The starting design was a 72-residue minibinder modelled against a gamma-glutamylcyclotransferase AIG2-like domain-containing protein from Actinomycetes.

Starting design: SREEHKKIIAPFLEAKEELKARNGGRIRRTEKNEQEMRELLRAKMEAKGLTSPASYEQAEMIIYVAFNYPPH

Target: MSELLFSYGTLRQSGVQQALFGRAVPTVADVLPGYRVDVVVITDPEVIAQSGSDRHPILRRGADGDAVDGACLELTPDELAAADAYEVDDYVRVAVTLGSGRNAWVYVAGEDAA

The two are predicted to dock like this:
Amino acid sequence: MSELLFSYGTLRQSGVQQALFGRAVPTVADVLPGYRVDVVVITDPEVIAQSGSDRHPILRRGADGDAVDGACLELTPDELAAADAYEVDDYVRVAVTLGSGRNAWVYVAGEDAA
Amino acid sequence: SREEHKKIIAPFLEAKEELKARNGGRIRRTEKNEQEMRELLRAKMEAKGLTSPASYEQAEMIIYVAFNYPPH
Repeated sequence: MSELLFSYGTLRQSGVQQALFGRAVPTVADVLPGYRVDVVVITDPEVIAQSGSDRHPILRRGADGDAVDGACLELTPDELAAADAYEVDDYVRVAVTLGSGRNAWVYVAGEDAA
Repeated sequence: SREEHKKIIAPFLEAKEELKARNGGRIRRTEKNEQEMRELLRAKMEAKGLTSPASYEQAEMIIYVAFNYPPH
């Protein structure tokens, strides 16, 4: 049984997929309606030096007209469990319906899960 | 290898839960936490007999990706 995971970020990259799953995962473009991606600009030099970036994307619930472009990965249950395991920050996986009509999972921040 | 990847999942989860407990239930992706996670993961792997060079290399790759390329 396979599961769909919607990615709006680096999980679409084959190098990341190889590191997490041990294989490249084909992706299919899709859209997540009702959400938006905000960018948090970090000004703390210590954080920037550690992360290598002053820009950090955050998925947030948006208005009905908002949408996020991304891609679906078709994962096995074991691979989905690996993705959950390797999520080190406070993110949870929630079920969504994509613009194509597909049902998929997406990671959201814990405070945005409802 | 995919089969070898599966072997790292359990010790990774154990290390993650221990690090979360140290940090009040959350792990920020910082260099300090990345290094602590690396040390904890190695200890958990060794307790399970995962001590080959290939296992260590895979663990390093997973740690780097988890802290620098969030899987979103």

The binder's first helix lay across target residues Ala85, Tyr86 and Val88, and its third helix met the same patch. A binder loop paired Arg26 and Arg29 with the target's Asp89 and Glu87, while the binder's tail hydrogen-bonded to the target from Ser7 to Leu11. All structures and effects were computed rather than measured, each effect resting on how a prediction model rated the interface.

The first candidate combined R2Q and I9M. Binder Arg2 had formed a salt bridge with target Glu79 beside the like-charged Arg23, and binder Ile9 had touched target Ala82. Predicted affinity decreased, so the starting sequence remained the working design. The glutamine only grazed the target, while the methionine met target Tyr86. Looser contact along the start of the first helix may have been responsible, though neither swap was isolated.

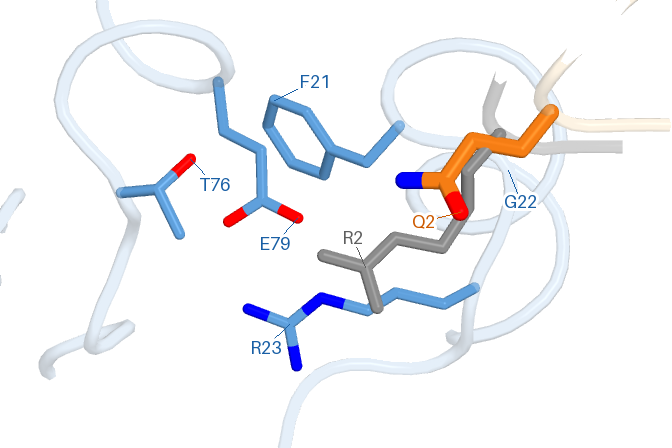
R2Q near target Phe21, Arg23 and Glu79, with the old side chain gray, the new one orange and target residues blue. These views use one predicted model apiece and draw its polar contacts as dashes; the discussion ignores those that don't recur across predictions.

K16I replaced a first-helix lysine that hydrogen-bonded to the backbone of target Asp84, Ala85 and Glu87 and rested against Val88. The predicted effect was negative. The binder could no longer be placed reliably, plausibly because an isoleucine side chain cannot donate hydrogen bonds to backbone carbonyls.

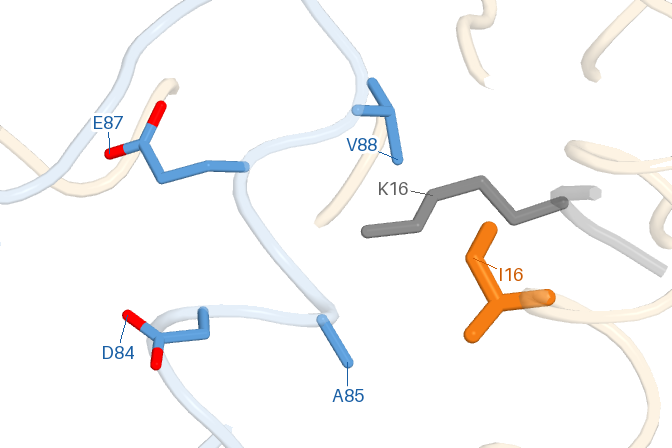
K16I beside target Asp84, Ala85, Glu87 and Val88.

I62M and H72R came together. In the binder's third helix, Ile62 had contacted target Tyr86; the terminal His72 had bonded to the target's Ser7 to Leu11 stretch and Glu87, nestling among Tyr8, Tyr91 and Tyr107. Computed binding went down sharply. No dependable arrangement emerged, so contacts could not show which swap was at fault.

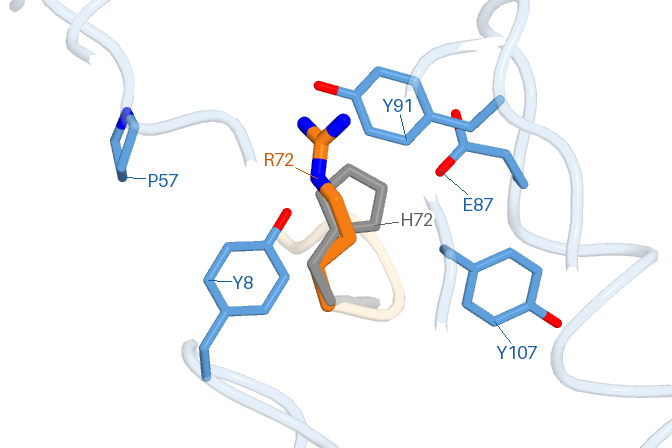
H72R among target Tyr8, Glu87, Tyr91 and Tyr107.

Another candidate changed that histidine through H72I and added F67L, at a third-helix ring lying against target Val88. The pair was predicted to be neutral and was not kept. The leucine still reached Val88, and the isoleucine retained the main-chain hydrogen bonds while touching target Tyr8, Pro57 and Tyr91. The histidine's side-chain hydrogen bonds therefore seemed dispensable.

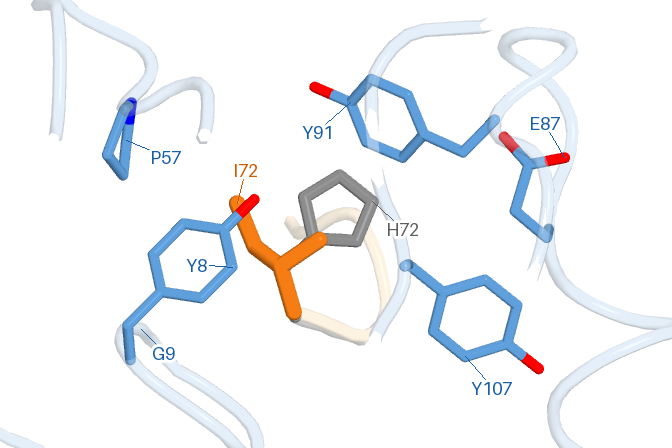
H72I among target Tyr8, Pro57, Glu87 and Tyr91.

R2E reversed the charge next to target Arg23 and Glu79, and Y69V shortened a tail residue that touched target Thr10 and bonded to it through the main chain. Predicted affinity increased, and both swaps entered the working design. The glutamate met target Gly22, the valine stayed against Thr10 without the bond, and binder His5 gained hydrogen bonds to target Leu20 and Tyr86. Less repulsion from Arg23 or a better seated first helix could explain the gain, but the credit could not be divided.

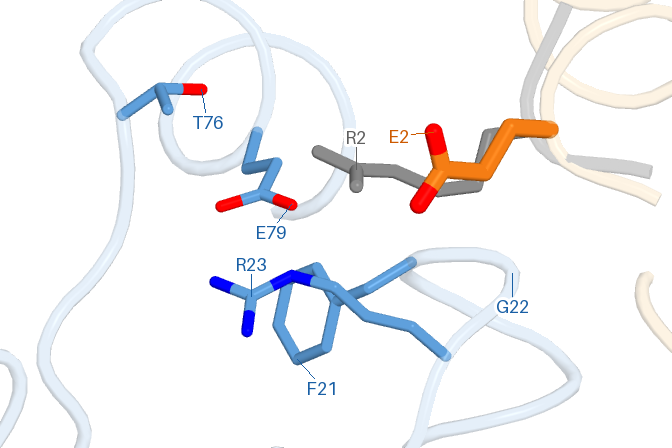
R2E near target Gly22, Arg23 and Glu79.

M61R altered a third-helix methionine that leaned on target Gln18 and Ala19. It was computed to be favorable and was carried forward. The arginine merely brushed Ala19, and binder Thr30 picked up a contact with target Val47. These small shifts did not clearly account for the improvement.

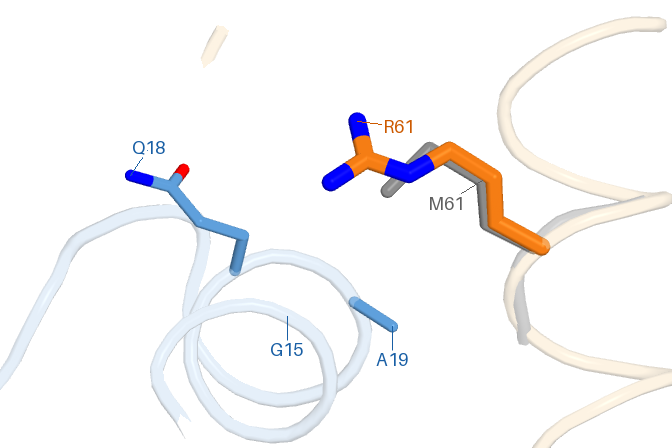
M61R beside target Gly15, Gln18 and Ala19.

E2Q and H72M followed. Binder Glu2 now sat near the like-charged target Glu79, while binder His72 contacted target Tyr8, Gly9, Pro57 and Tyr91. Computed binding went up, and the working design took both swaps. The glutamine hydrogen-bonded to Glu79; the methionine preserved the tail's main-chain bonds and added one to target Thr10. A neutral amide probably suited a spot flanked by opposite charges, although the flexible methionine may have contributed as much. The result also suggested that glutamine need not have caused the first candidate's decline.

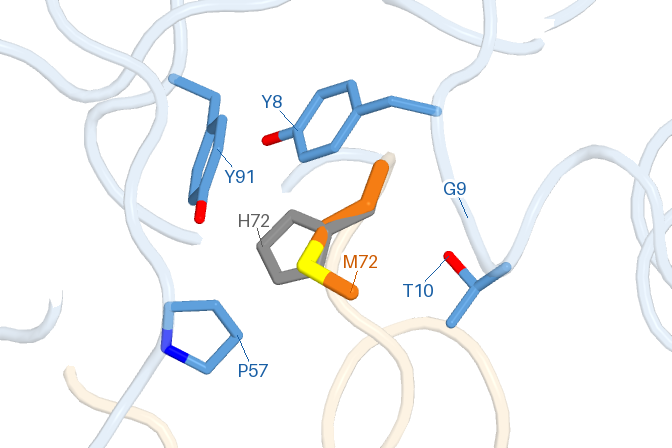
H72M among target Tyr8, Thr10, Pro57 and Tyr91.

I27R placed a charge at a loop position whose isoleucine had rested on target Val88. The swap was predicted to be strongly deleterious. Although the arginine paired with target Asp90 and bonded to the Tyr86 backbone, binder Phe12 and Lys16 both lost Val88, and Lys16 lost its bond to target Glu87. The new polar contacts apparently could not repay the disturbed packing around the valine.

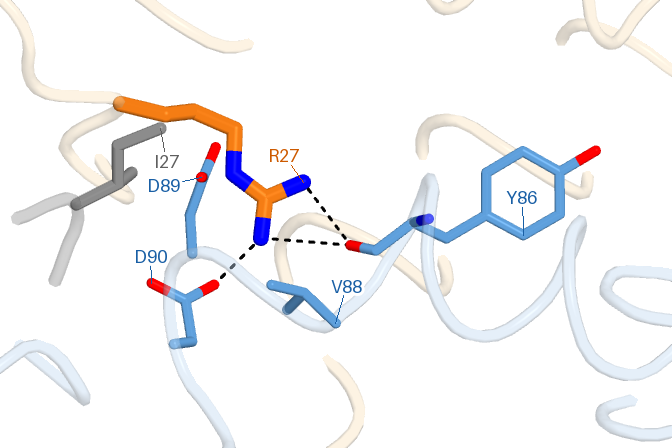
I27R near target Tyr86, Val88, Asp89 and Asp90.

I27V trimmed the same isoleucine, alongside A66R at a third-helix alanine in faint contact with target Tyr86 and Val88. Predicted affinity decreased. The new valine only skimmed target Asp90, and the arginine formed salt bridges with target Asp89 and Asp90, but binder Phe12 came away from target Ala85 and Val88. Again, charge pairs seemed to have come at the expense of nonpolar contact.

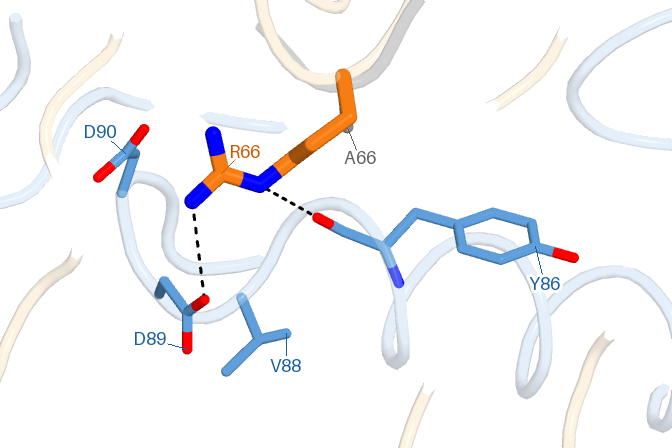
A66R near target Tyr86, Val88, Asp89 and Asp90.

F67S removed the ring from a binder residue that covered target Val88 and bonded through its backbone to target Gln50. The predicted effect was large and negative. The serine scarcely reached Gln50, and binder Phe12 and Lys16 also let go of Val88. Since leucine had been tolerated here in a paired swap, the position probably needed hydrophobic bulk more than aromaticity.

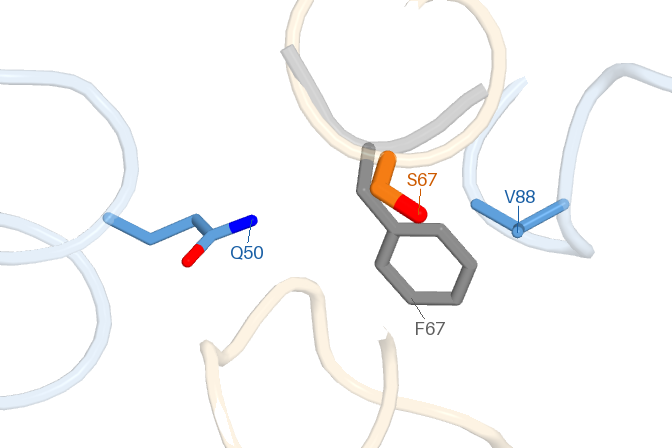
F67S with target Gln50 and Val88.

S1A was paired with I62F. Binder Ser1 had hardly met target Gly22, whereas binder Ile62 fitted among target Ala19, Leu20 and Tyr86. This candidate was computed to be highly unfavorable. The alanine remained as peripheral as the serine, but the phenylalanine lost Leu20 and only grazed Ala19 and Tyr86. The ring likely fitted poorly, and the earlier candidate carrying methionine here was also consistent with a preference for isoleucine's shape.

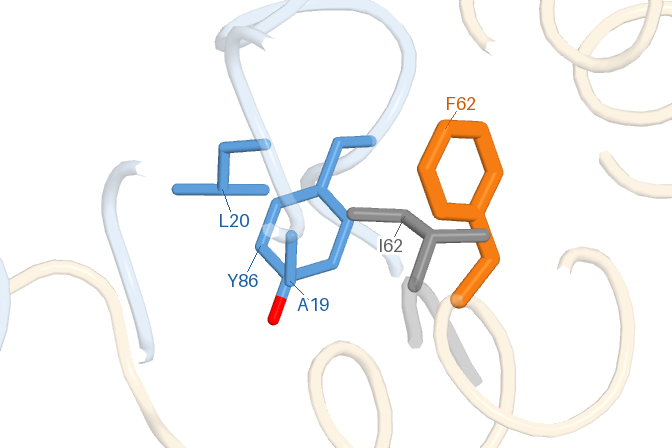
I62F beside target Ala19, Leu20 and Tyr86.

S1V changed that peripheral serine together with F12I, at a first-helix ring spanning target Ala85, Tyr86 and Val88. Computed binding went down. The valine found no stable partner, the isoleucine fell short of Val88, and binder His5 lost its hydrogen bond to Tyr86. Reduced reach at binder position 12 was the likelier cause.

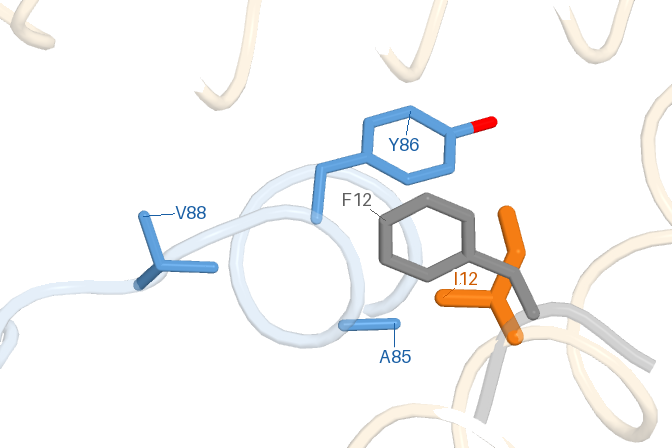
F12I against target Ala85, Tyr86 and Val88.

F12M and L13M replaced the same ring and the neighboring leucine, which touched target Ala85. The combination was predicted to be deleterious. Binder Met13 kept the leucine's contact, but Met12 held only target Tyr86. As with isoleucine, a narrower side chain seemed unable to cover the surface that phenylalanine had spanned.

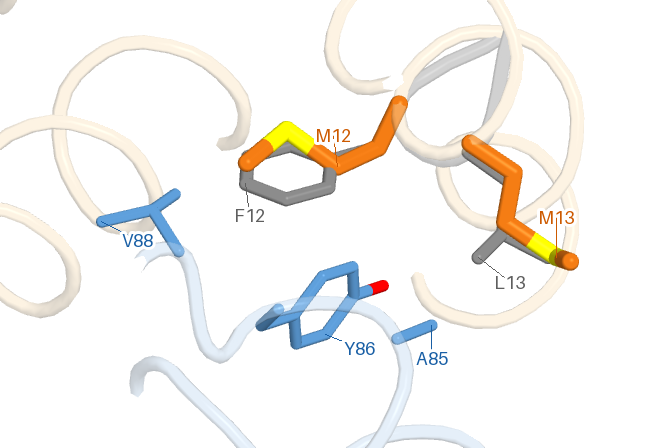
F12M and L13M against target Ala85, Tyr86 and Val88.

T30N and M72V altered a loop threonine lying against target Glu46 and Val47 and the terminal methionine beside target Tyr8, Gly9 and Pro57. The predicted effect was negative. The asparagine gave up the threonine's contacts for a slight touch on target Gln50. The valine kept the main-chain bonds and met target Thr10 and Tyr91, but missed Pro57. Either a loosened loop or the shorter terminal side chain could have been responsible.

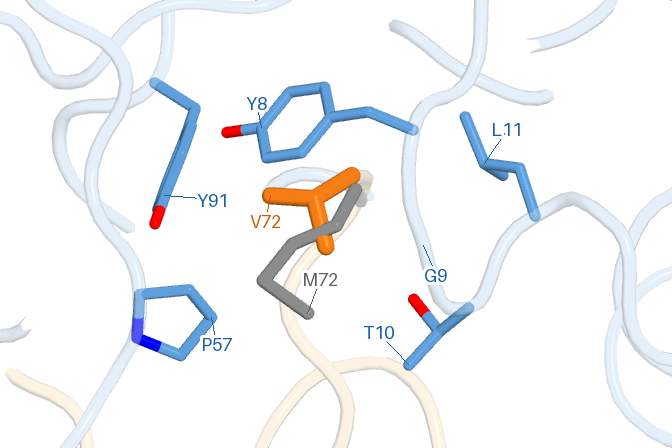
M72V among target Tyr8, Thr10, Pro57 and Tyr91.

R26W came with P71H. Binder Arg26 had formed salt bridges with target Asp89 and Asp90 and bonded to the Asp112 backbone, while binder Pro71 sat against target Glu87, Tyr91 and Tyr107. Predicted affinity decreased markedly. The tryptophan made only glancing contact with the aspartates, although the histidine gained hydrogen bonds to target Ala83 and Glu87. Lost charge pairing, lost proline rigidity or both probably outweighed those additions.

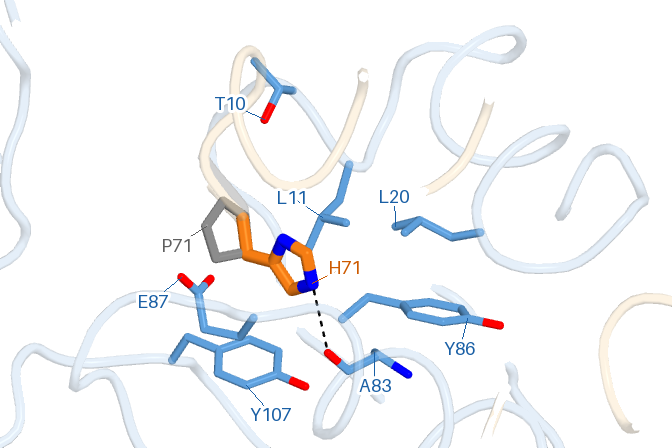
P71H among target Leu11, Leu20, Ala83, Glu87 and Tyr107.

I8W enlarged a first-helix residue at the fringe of target Tyr86. The swap was computed to be unfavorable. The tryptophan engaged Tyr86 no more closely, and with contacts both gained and lost elsewhere, the cause was unclear.

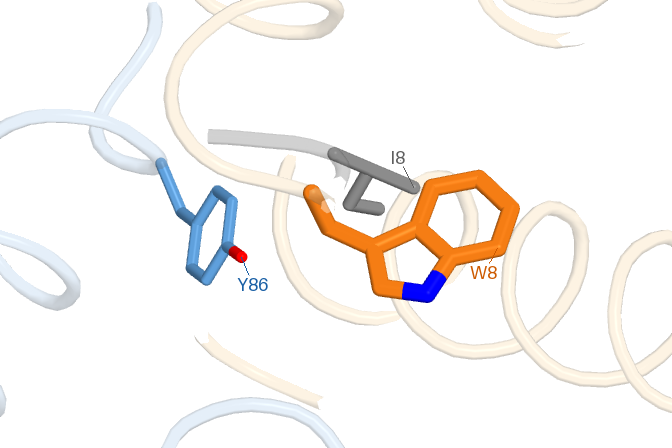
I8W beside target Tyr86.

The best design overall was the working design carrying R2Q, M61R, Y69V and H72M relative to the start. Its predicted affinity was far higher than the starting design's, and its interface was modelled with confidence.

Final design: SQEEHKKIIAPFLEAKEELKARNGGRIRRTEKNEQEMRELLRAKMEAKGLTSPASYEQAERIIYVAFNVPPM

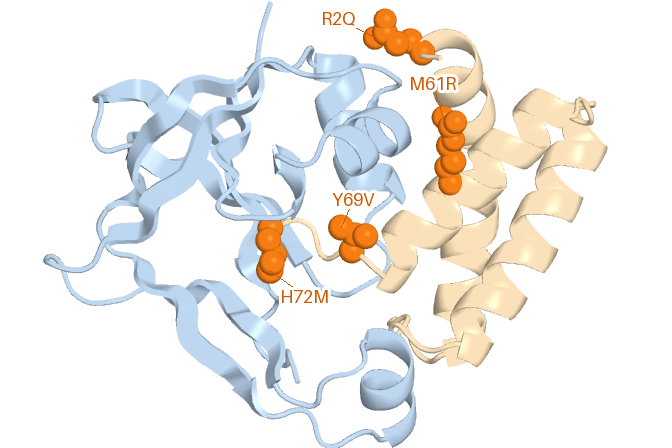
The final complex, with the target pale blue, the binder pale orange and side chains that differ from the start as orange spheres.

Taken together, the predictions favored well-fitted hydrophobic cover over target Ala85, Tyr86, Val88 and Leu20: phenylalanine at binder position 12, isoleucine at 27 and 62, and a bulky nonpolar residue at 67. Around that patch they favored binder Lys16 for the target's backbone carbonyls and, on the evidence of paired swaps, Arg26 facing the target's aspartates, Thr30 in the loop and neutral glutamine at position 2. Arginine was preferred to methionine at binder position 61, for no evident reason. The binder's tail appeared to hold largely through its main chain, and fared best with Val69, Pro71 and a terminal methionine reaching target Pro57. The predictions disfavored uncovering target Val88, even in exchange for new salt bridges, and disfavored the candidates that put large rings at binder positions 8, 26 or 62.